Antibody Fv variants against a FeoC domain-containing protein

The target was the transcriptional regulator HTH-type FeoC domain-containing protein from Gammaproteobacteria.

Target sequence: MILTRLKDHLVVNGRTNRTELAKIFGISEDGIDAMLTLWVAKGKISTTVSERPRLGQLNCDVYYRWNEEYELAVTVIN

Starting Fv, numbered sequentially along each chain: VH: QITLKESGPTLVKPTQTLTLTCTVSGFSVSSYLIHWIRQPPGKALEWLGVIHTTDLKSYNAAFMSRLTITKDNSKNQVVLTMNNMDPVDTATYYCARQDGRHNSLDYWGQGTLVTVSS VL: DIQMTQSPSSLSASVGDRVTITCKASQDILYELAWYQQKPGKAPKLLIYDTSNRFTGVPDRFSGSGYGTDFTFTISSLQPEDIATYFCQQNHSGRFTFGQGTKLEIK

The predicted pose of the binder on its target:
């Protein structure tokens, strides 16, 4: 049930910050990473890391986005 | 060739429900996201909503109480229904396809002008 | 929702001029911004996706740059056929939003 809710959130809301996902779903950022790992490994979720200086330190924001499906390409070798 | 075409009534009376159909060719609505966008005469583009390949929908908050987007995969069609039309809803209505890789709207229909008046 | 603000609302330029249009997002959208051209009486056409990538068939004179909240669209040498309204649009959110448009005219 929580995995379906995570998928639906990413599908409907687009690219979402990992910290925001953790807040919305009431779990740790490591928990979000663990729950999404299979979809990331399959290429169904893309991950973007955005490094931005904040308060004189390098901080990383991690974003998840569901890859939108489109018609499968079939390669025909003649 | 990738094409989208909007069809439906061009004149609607206030309070009536508008139904527009987007018929696509060259790709399947089961594989691509279809958006509805409108443009009042001489004004900016206004995003209305999208139907996803999973049938989930996202709507512009300003219209969500009176918008419904549905699709029929077998007919390769997406349908916009908008309740309680008002003269301010007079606009050209477009459907457009979202590219699956970069997520921009790569192909648009020609649009259909819908006039709302007595 | 993410608001997109374009500047200027309209401009007039001569053939051969360099034209610059800006677009500001109300929050960080990374690189997830597109530019569209709409000629009078026609549907919009995609010009630039993901901030800086030209769509198929788009002439080299059209370019884009930016990241985060501040984005720029440039026509390096204005041509007569570039008369149009130009729109930015974000796809960072699942609820897309457009800028209000920039109407470009030839002097």
């Amino acid at each position: 049930m929580i995995l379906t809710r995570l998928k639906d959130h990413l599908v409907v809301n687009g690219r979402t910050n990992r910290t925001e996902l953790a807040k919305i779903f009431g779990i740790s950022e490591d928990g979000i990473d663990a729950m999404l790992t299979l979809w990331v490994a399959k290429g169904k979720i893309s991950t973007t890391v955005s490094e931005r200086p904040r308060l004189g330190q390098l901080n990383c924001d991690v974003y998840y986005r569901w890859n939108e499906e489109y018609e499968l390409a079939v390669t025909v070798i003649n | 060739q990738i094409t989208l075409k909007e069809s439906g009534p061009t004149l609607v009376k206030p309070t009536q429900t508008l139904t527009l159909t987007c018929t696509v060719s060259g790709f399947s609505v089961s594989s691509y996201l279809i958006h509805w966008i409108r443009q009042p005469p001489g004004k900016a583009l206004e995003w209305l909503g999208v139907i996803h390949t999973t049938d989930l929908k996202s709507y512009n908050a300003a219209f969500m109480s009176r918008l419904t987007i549905t699709k029929d995969n077998s007919k390769n069609q997406v349908v916009l229904t908008m309740n309680n039309m008002d003269p301010v809803d007079t606009a050209t209505y477009y459907c457009a396809r979202q590219d699956g890789r970069h997520n921009s709207l790569d192909y648009w229909g020609q649009g259909t002008l819908v006039t709302v008046s007595s | 929702d993410i608001q997109m603000t374009q500047s200027p609302s309209s401009l007039s330029a001569s053939v051969g001029d360099r034209v610059t249009i800006t677009c500001k997002a109300s929050q960080d959208i990374l690189y997830e911004l597109a530019w569209y051209q709409q000629k009078p009486g026609k549907a919009p056409k995609l010009l630039i996706y993901d901030t800086s990538n030209r769509f198929t068939g788009v002439p080299d004179r059209f370019s884009g740059s930016g990241y985060g909240t501040d984005f720029t669209f440039t026509i390096s040498s204005l041509q007569p056929e570039d008369i149009a309204t130009y729109f930015c649009q974000q796809n960072h959110s699942g609820r897309f939003t457009f800028g209000q448009g920039t109407k470009l005219e030839i002097k």

None of these antibodies was made or assayed, and every structure and binding effect is a computed prediction.

In trial 1, heavy L56N and light E32Q together scored far below the starting design. Heavy Leu56 had rested against target Asp8, Val11 and Val12 on a helix, and light Glu32 had formed salt bridges with target Arg15 and Arg65. The variant could not be placed reliably on the target. Losing the hydrophobic contact, the negative charge or both may have been responsible.

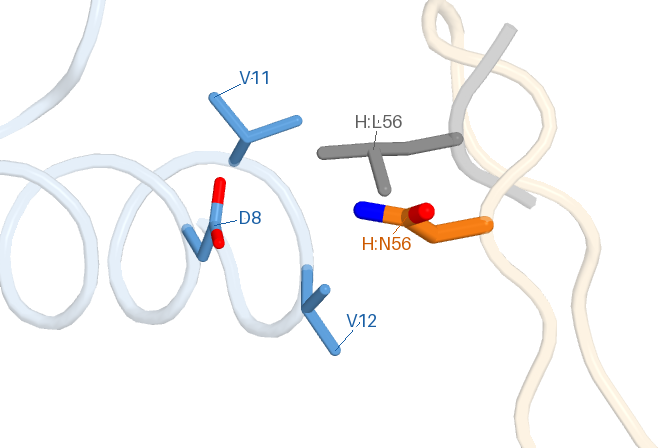
Heavy L56N, with the old side chain in gray, the new one in orange and target Asp8, Val11 and Val12 in blue. Each close-up shows one of several predicted models, with close polar atoms joined by dashes; the description keeps to bonds found in a majority of the models.

Trial 2 made the swap heavy H52V, and the predicted effect was strongly negative. The histidine ring in CDR-H2 had lain against target Val11. No dependable model of the variant complex emerged, but the shorter, branched valine probably could not fill the same space.

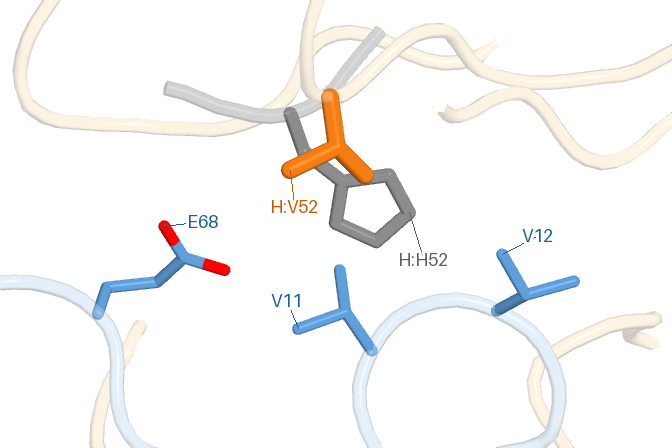
Heavy H52V beside target Val11, Val12 and Glu68.

With light R95L in trial 3, predicted affinity was much lower. This CDR-L3 arginine had hydrogen-bonded to target Asn13, which a leucine side chain cannot do. The variant's binding mode was uncertain, so an effect on the loop's shape was also possible.

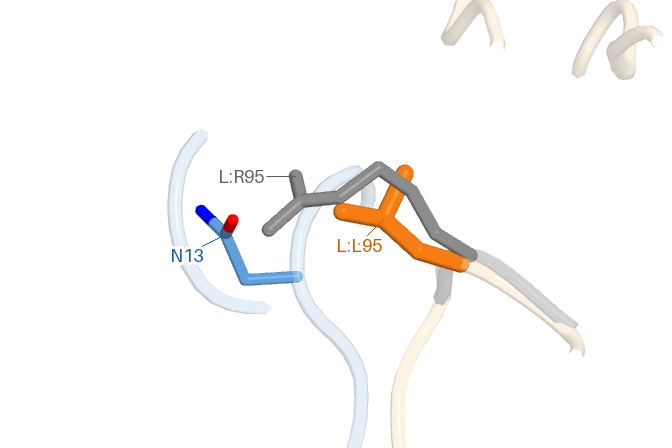
Light R95L near target Asn13, with the variant overlaid on the earlier design's pose.

Trial 4 combined heavy L56V with light Y31F and was computed to be highly unfavorable. Heavy Leu56 had covered target Asp8, Val11 and Val12, whereas light Tyr31 had only grazed target Arg15 and Thr48. Valine is hydrophobic but may have been too short to reach the helix. The placement was unreliable, and the effects of the two swaps could not be separated.

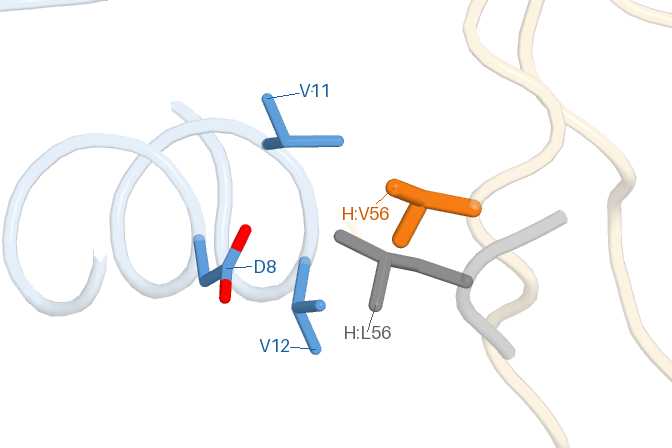
Heavy L56V with target Asp8, Val11 and Val12.

Heavy N103W and light E32W, paired in trial 5, were predicted to be deleterious. Both original residues had met target Arg65, and the glutamate had also paired with target Arg15. Two tryptophans could have crowded this site while leaving its positive charge unanswered, although the model was too uncertain to show it.

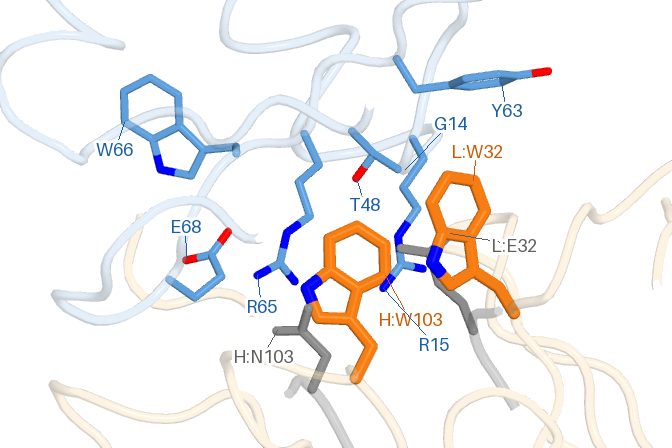
Light E32W and heavy N103W among target residues including Arg15, Tyr63, Arg65 and Trp66.

Trial 6 introduced heavy S31Y and heavy T53I, which scored far below the start. Heavy Ser31 had contacted target Tyr70 and Glu71, hydrogen-bonding to the latter's backbone, and heavy Thr53 had brushed target Glu69. No clear bound arrangement was found. One or both of the larger, more hydrophobic side chains may have suited this acidic loop poorly.

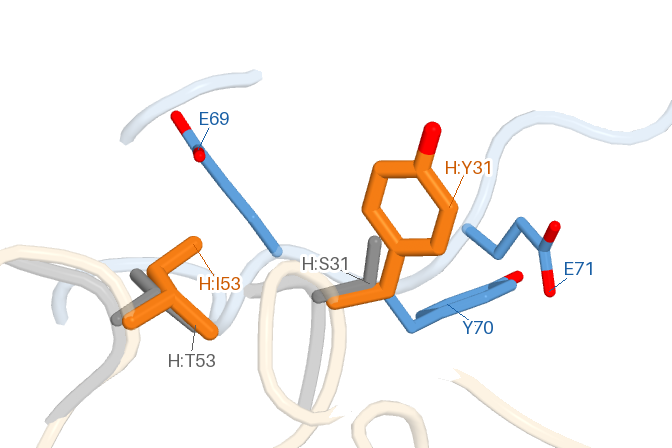
Heavy S31Y and T53I near target Glu69, Tyr70 and Glu71, superimposed on the earlier design's pose.

For light E32R with light S93A in trial 7, the predicted effect was large and negative. Light Ser93 had made only marginal contact with target Asn13 and Gly14, while light Glu32 had bridged target Arg15 and Arg65. The charge reversal was the likelier cause, but a double swap with an unresolved pose could not establish that.

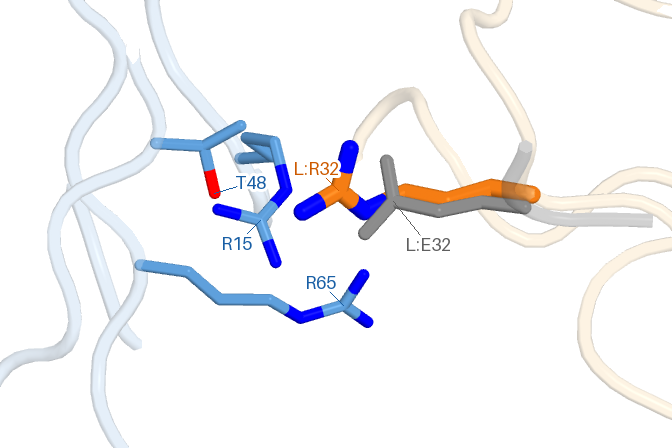
Light E32R with target Arg15, Thr48 and Arg65, overlaid on the earlier design's pose.

Trial 8 tested light E32R alone, and predicted affinity was far lower. The reversal was therefore sufficient without light S93A. The complex again could not be modelled with confidence, but repulsion from target Arg15 and Arg65 was a natural explanation. The starting design remained the current lead.

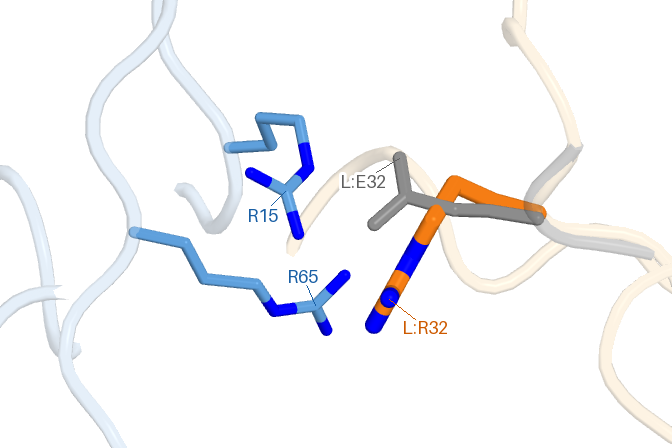
Light E32R beside target Arg15 and Arg65, superimposed on the earlier design's pose.

In trial 9, heavy N103H scored far above the start and became the current lead. The CDR-H3 asparagine had simply leaned on target Arg65. Histidine kept that contact and added hydrogen bonds to target Arg65 and Asn67. Elsewhere, heavy Thr53 and the backbone of heavy Gly100 gained hydrogen bonds to target Glu68, and light Leu30 met target Arg15, while heavy Ser58 lost its bond to the backbone of target Val12. A compact ring that can both donate and accept hydrogen bonds appeared to suit this polar site and may have helped seat the whole loop.

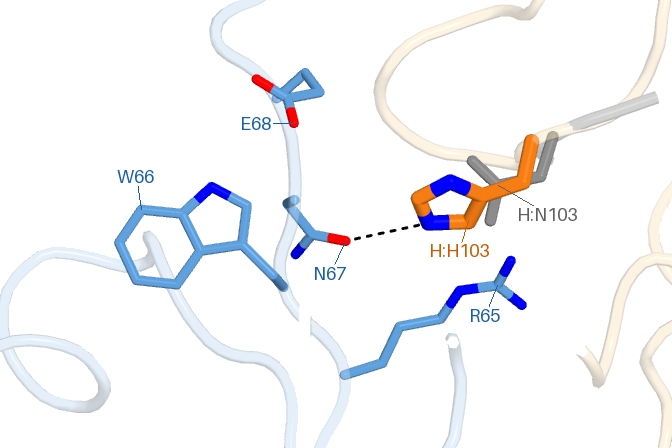
Heavy N103H with target Arg65, Trp66, Asn67 and Glu68.

Trial 10, heavy R101Y, was computed to be unfavorable relative to the current lead. In that design the arginine had only skimmed target Asn67. Tyrosine settled against target Tyr70, but the backbone hydrogen bond between neighboring heavy Gly100 and target Glu68 disappeared. The aromatic contact apparently did not make up for the disturbed backbone pairing.

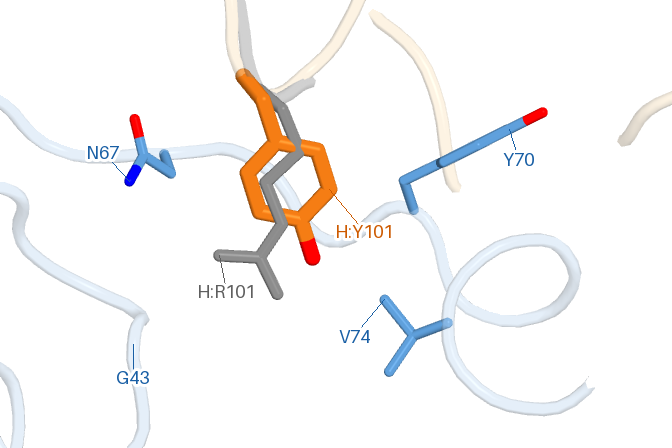
Heavy R101Y with target Gly43, Asn67, Tyr70 and Val74.

Light E32D in trial 11 was predicted to be beneficial and was carried forward. Aspartate kept the salt bridges to target Arg15 and Arg65 with a side chain one carbon shorter. Heavy His103 gained a hydrogen bond to the backbone of target Trp66, and light Tyr31 traded a bond to target Arg15 for contact with target Thr75. Heavy Tyr32 and light Leu30 lost contact with target Tyr70 and Arg15, respectively, and heavy Asp99 came near the like charge of target Glu69. The shorter acid may have allowed a better overall fit, though no single contact explained the gain.

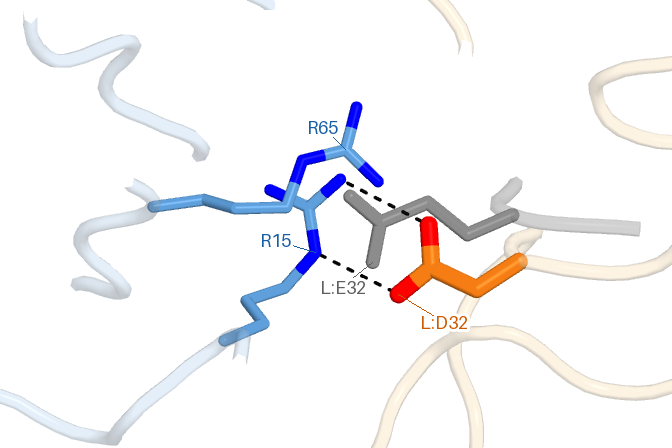
Light E32D beside target Arg15 and Arg65.

Trial 12 made the swap heavy S58A, which was predicted to be neutral and was not kept. In the current lead, the serine again hydrogen-bonded to the backbone of target Val12, which alanine scarcely reached. Light Arg95 meanwhile regained a bond to target Asn13. The serine's bond thus seemed either minor or easily compensated.

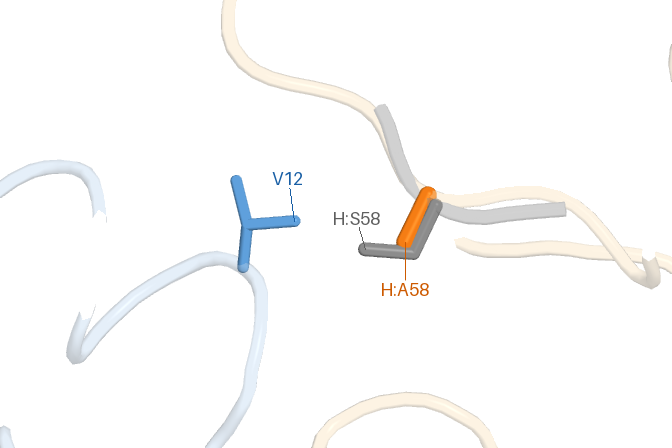
Heavy S58A next to target Val12.

Heavy S31R and light S93K, combined in trial 13, scored about level with the current lead and were not adopted. Both serines had been peripheral in that design. Heavy Arg31 formed a salt bridge with target Glu69 and contacted target Tyr70 and Glu71, while light Lys93 bonded to the backbone of target Arg15. Heavy Asp99 was also no longer close to target Glu69. However, heavy His103 lost its hydrogen bonds to target Arg65 and Trp66, which may have cancelled these gains.

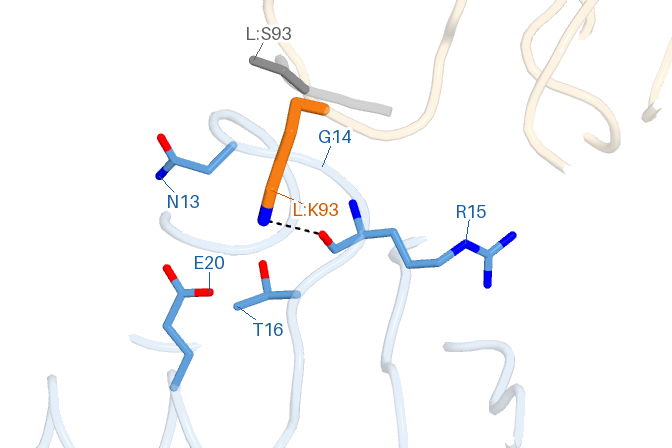
Light S93K with target Asn13, Gly14, Arg15, Thr16 and Glu20.

In trial 14, light H92A lowered predicted affinity. Alanine preserved the backbone-to-backbone hydrogen bond with target Arg15 but gave up the ring's packing against target Arg15 and Tyr63. Light Tyr31 also lost contact with target Thr75 and Ile77, and heavy His103 lost its bond to target Trp66. New contacts from heavy Ser31 to target Glu71 and from light Leu30 to target Arg15 seemed too little to replace the ring.

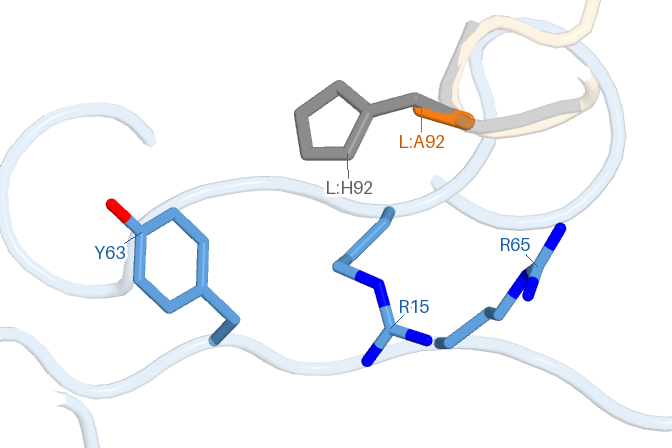
Light H92A with target Arg15, Tyr63 and Arg65.

Trial 15 tried light H92D, and the predicted effect was strongly negative. Aspartate kept the backbone bond and even formed a salt bridge with target Arg15, but the packing against target Arg15 and Tyr63 was gone. The antibody shifted on the target, heavy His103 lost its bond to target Arg65, and light Asp32 no longer lay against target Arg15. This position seemed to need a flat ring more than a complementary charge.

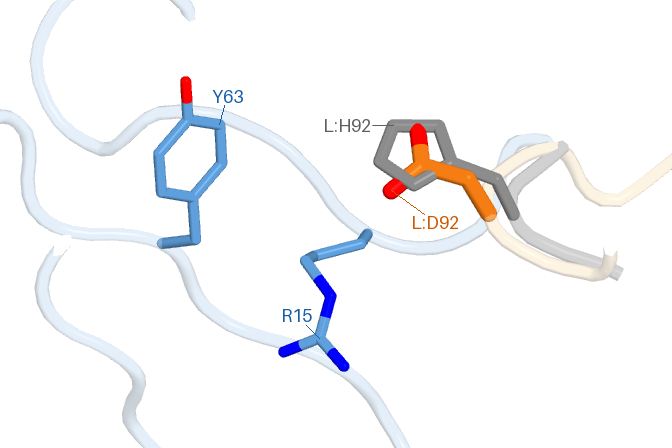
Light H92D beside target Arg15 and Tyr63.

With heavy H52F in trial 16, predicted affinity was essentially unchanged, and the current lead stood. Phenylalanine kept the contact with target Val11 and extended it to target Val12, while light Tyr31 gained a hydrogen bond to target Arg15. Set beside the large predicted loss with valine, this suggested that a ring's size and shape mattered here more than histidine's polarity.

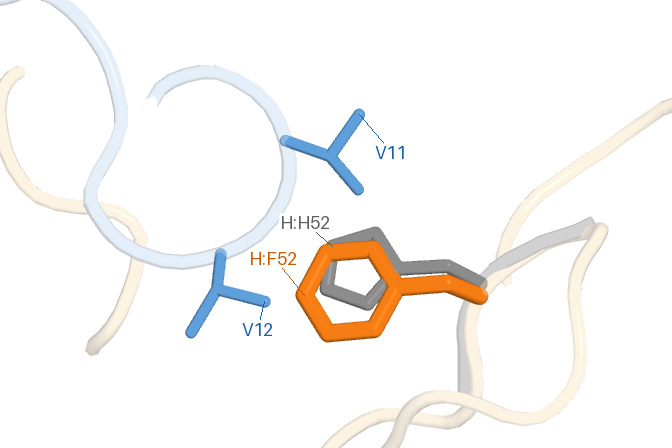
Heavy H52F beside target Val11 and Val12.

Trial 17 paired heavy L33N with light H92F and was computed to be favorable, so both swaps entered the current lead. Heavy Asn33 kept leucine's contact with target Glu68 and added a hydrogen bond, giving the carboxylate a polar partner. Light Phe92 retained histidine's backbone bond to target Arg15 and its packing against target Arg15 and Tyr63, consistent with a preference for a ring. Hydrogen bonds from heavy Thr53 to target Glu68 and from heavy His103 to target Arg65 were lost, as was the packing of light Asp32 against target Arg15. Neither swap was tested alone, so the gain belonged to the pair.

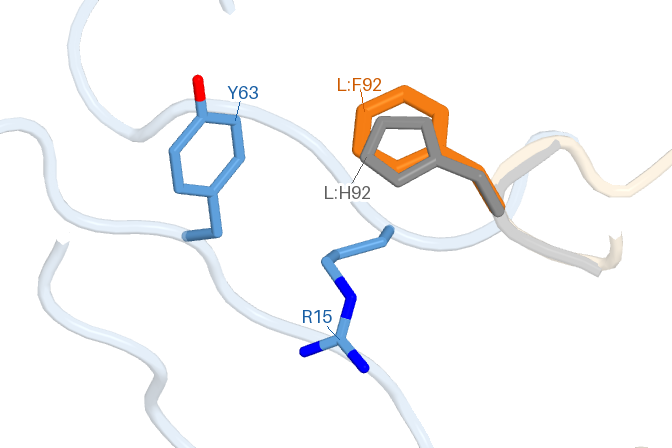
Light H92F with target Arg15 and Tyr63.

Heavy R101Q in trial 18 was predicted to be neutral and was not retained. In the current lead, the arginine lay along target Glu69 and formed a salt bridge with it, while its backbone bonded to target Arg65. Glutamine kept the packing and the backbone bond, and replaced the salt bridge with a hydrogen bond to the backbone of target Tyr70. A flexible polar side chain seemed sufficient, with or without a charge.

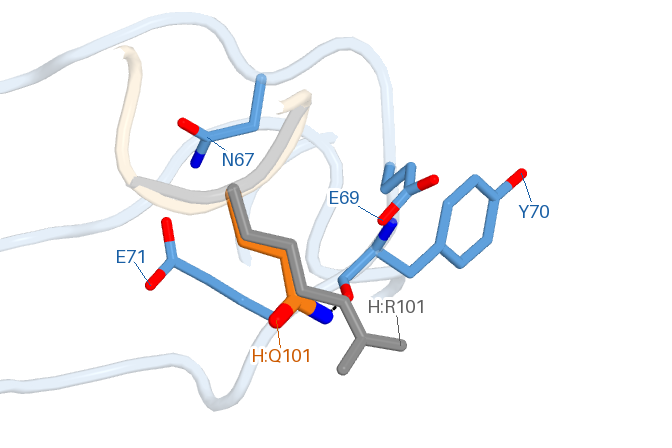
Heavy R101Q with target Asn67, Glu69, Tyr70 and Glu71.

The best design overall came from trial 17. It carried heavy L33N, heavy N103H, light E32D and light H92F, and its predicted affinity was far higher than that of the start.

Final Fv: VH: QITLKESGPTLVKPTQTLTLTCTVSGFSVSSYNIHWIRQPPGKALEWLGVIHTTDLKSYNAAFMSRLTITKDNSKNQVVLTMNNMDPVDTATYYCARQDGRHHSLDYWGQGTLVTVSS VL: DIQMTQSPSSLSASVGDRVTITCKASQDILYDLAWYQQKPGKAPKLLIYDTSNRFTGVPDRFSGSGYGTDFTFTISSLQPEDIATYFCQQNFSGRFTFGQGTKLEIK

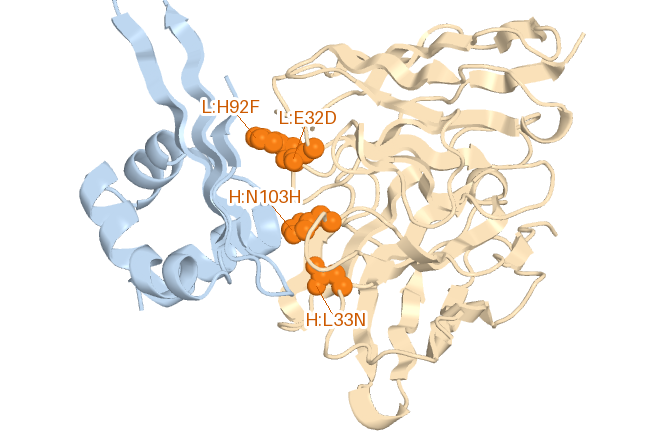
The whole final complex, with the target in pale blue, the antibody in pale orange and the side chains that differ from the start as orange spheres.

The predictions favored a binder organized around target Arg15 and Arg65. That meant an acid at light 32 to pair with both, preferably aspartate, and a histidine or phenylalanine ring at light 92 against target Arg15 and Tyr63. Histidine at heavy 103, reaching target Arg65, Trp66 and Asn67, gave the largest predicted gain. At the helix bearing target Val11 and Val12, the models favored a ring at heavy 52 and keeping leucine at heavy 56, although the latter was changed only in double swaps. Along the acidic loop at target Glu68 and Glu69, they favored polar partners: arginine or glutamine at heavy 101, the backbone of heavy Gly100 and, on the evidence of a paired swap, asparagine at heavy 33.

The predictions argued against a positive charge at light 32, alanine or aspartate at light 92, leucine at light 95, valine at heavy 52 and tyrosine at heavy 101. Added salt bridges brought no predicted benefit when existing packing or hydrogen bonds were lost along the way.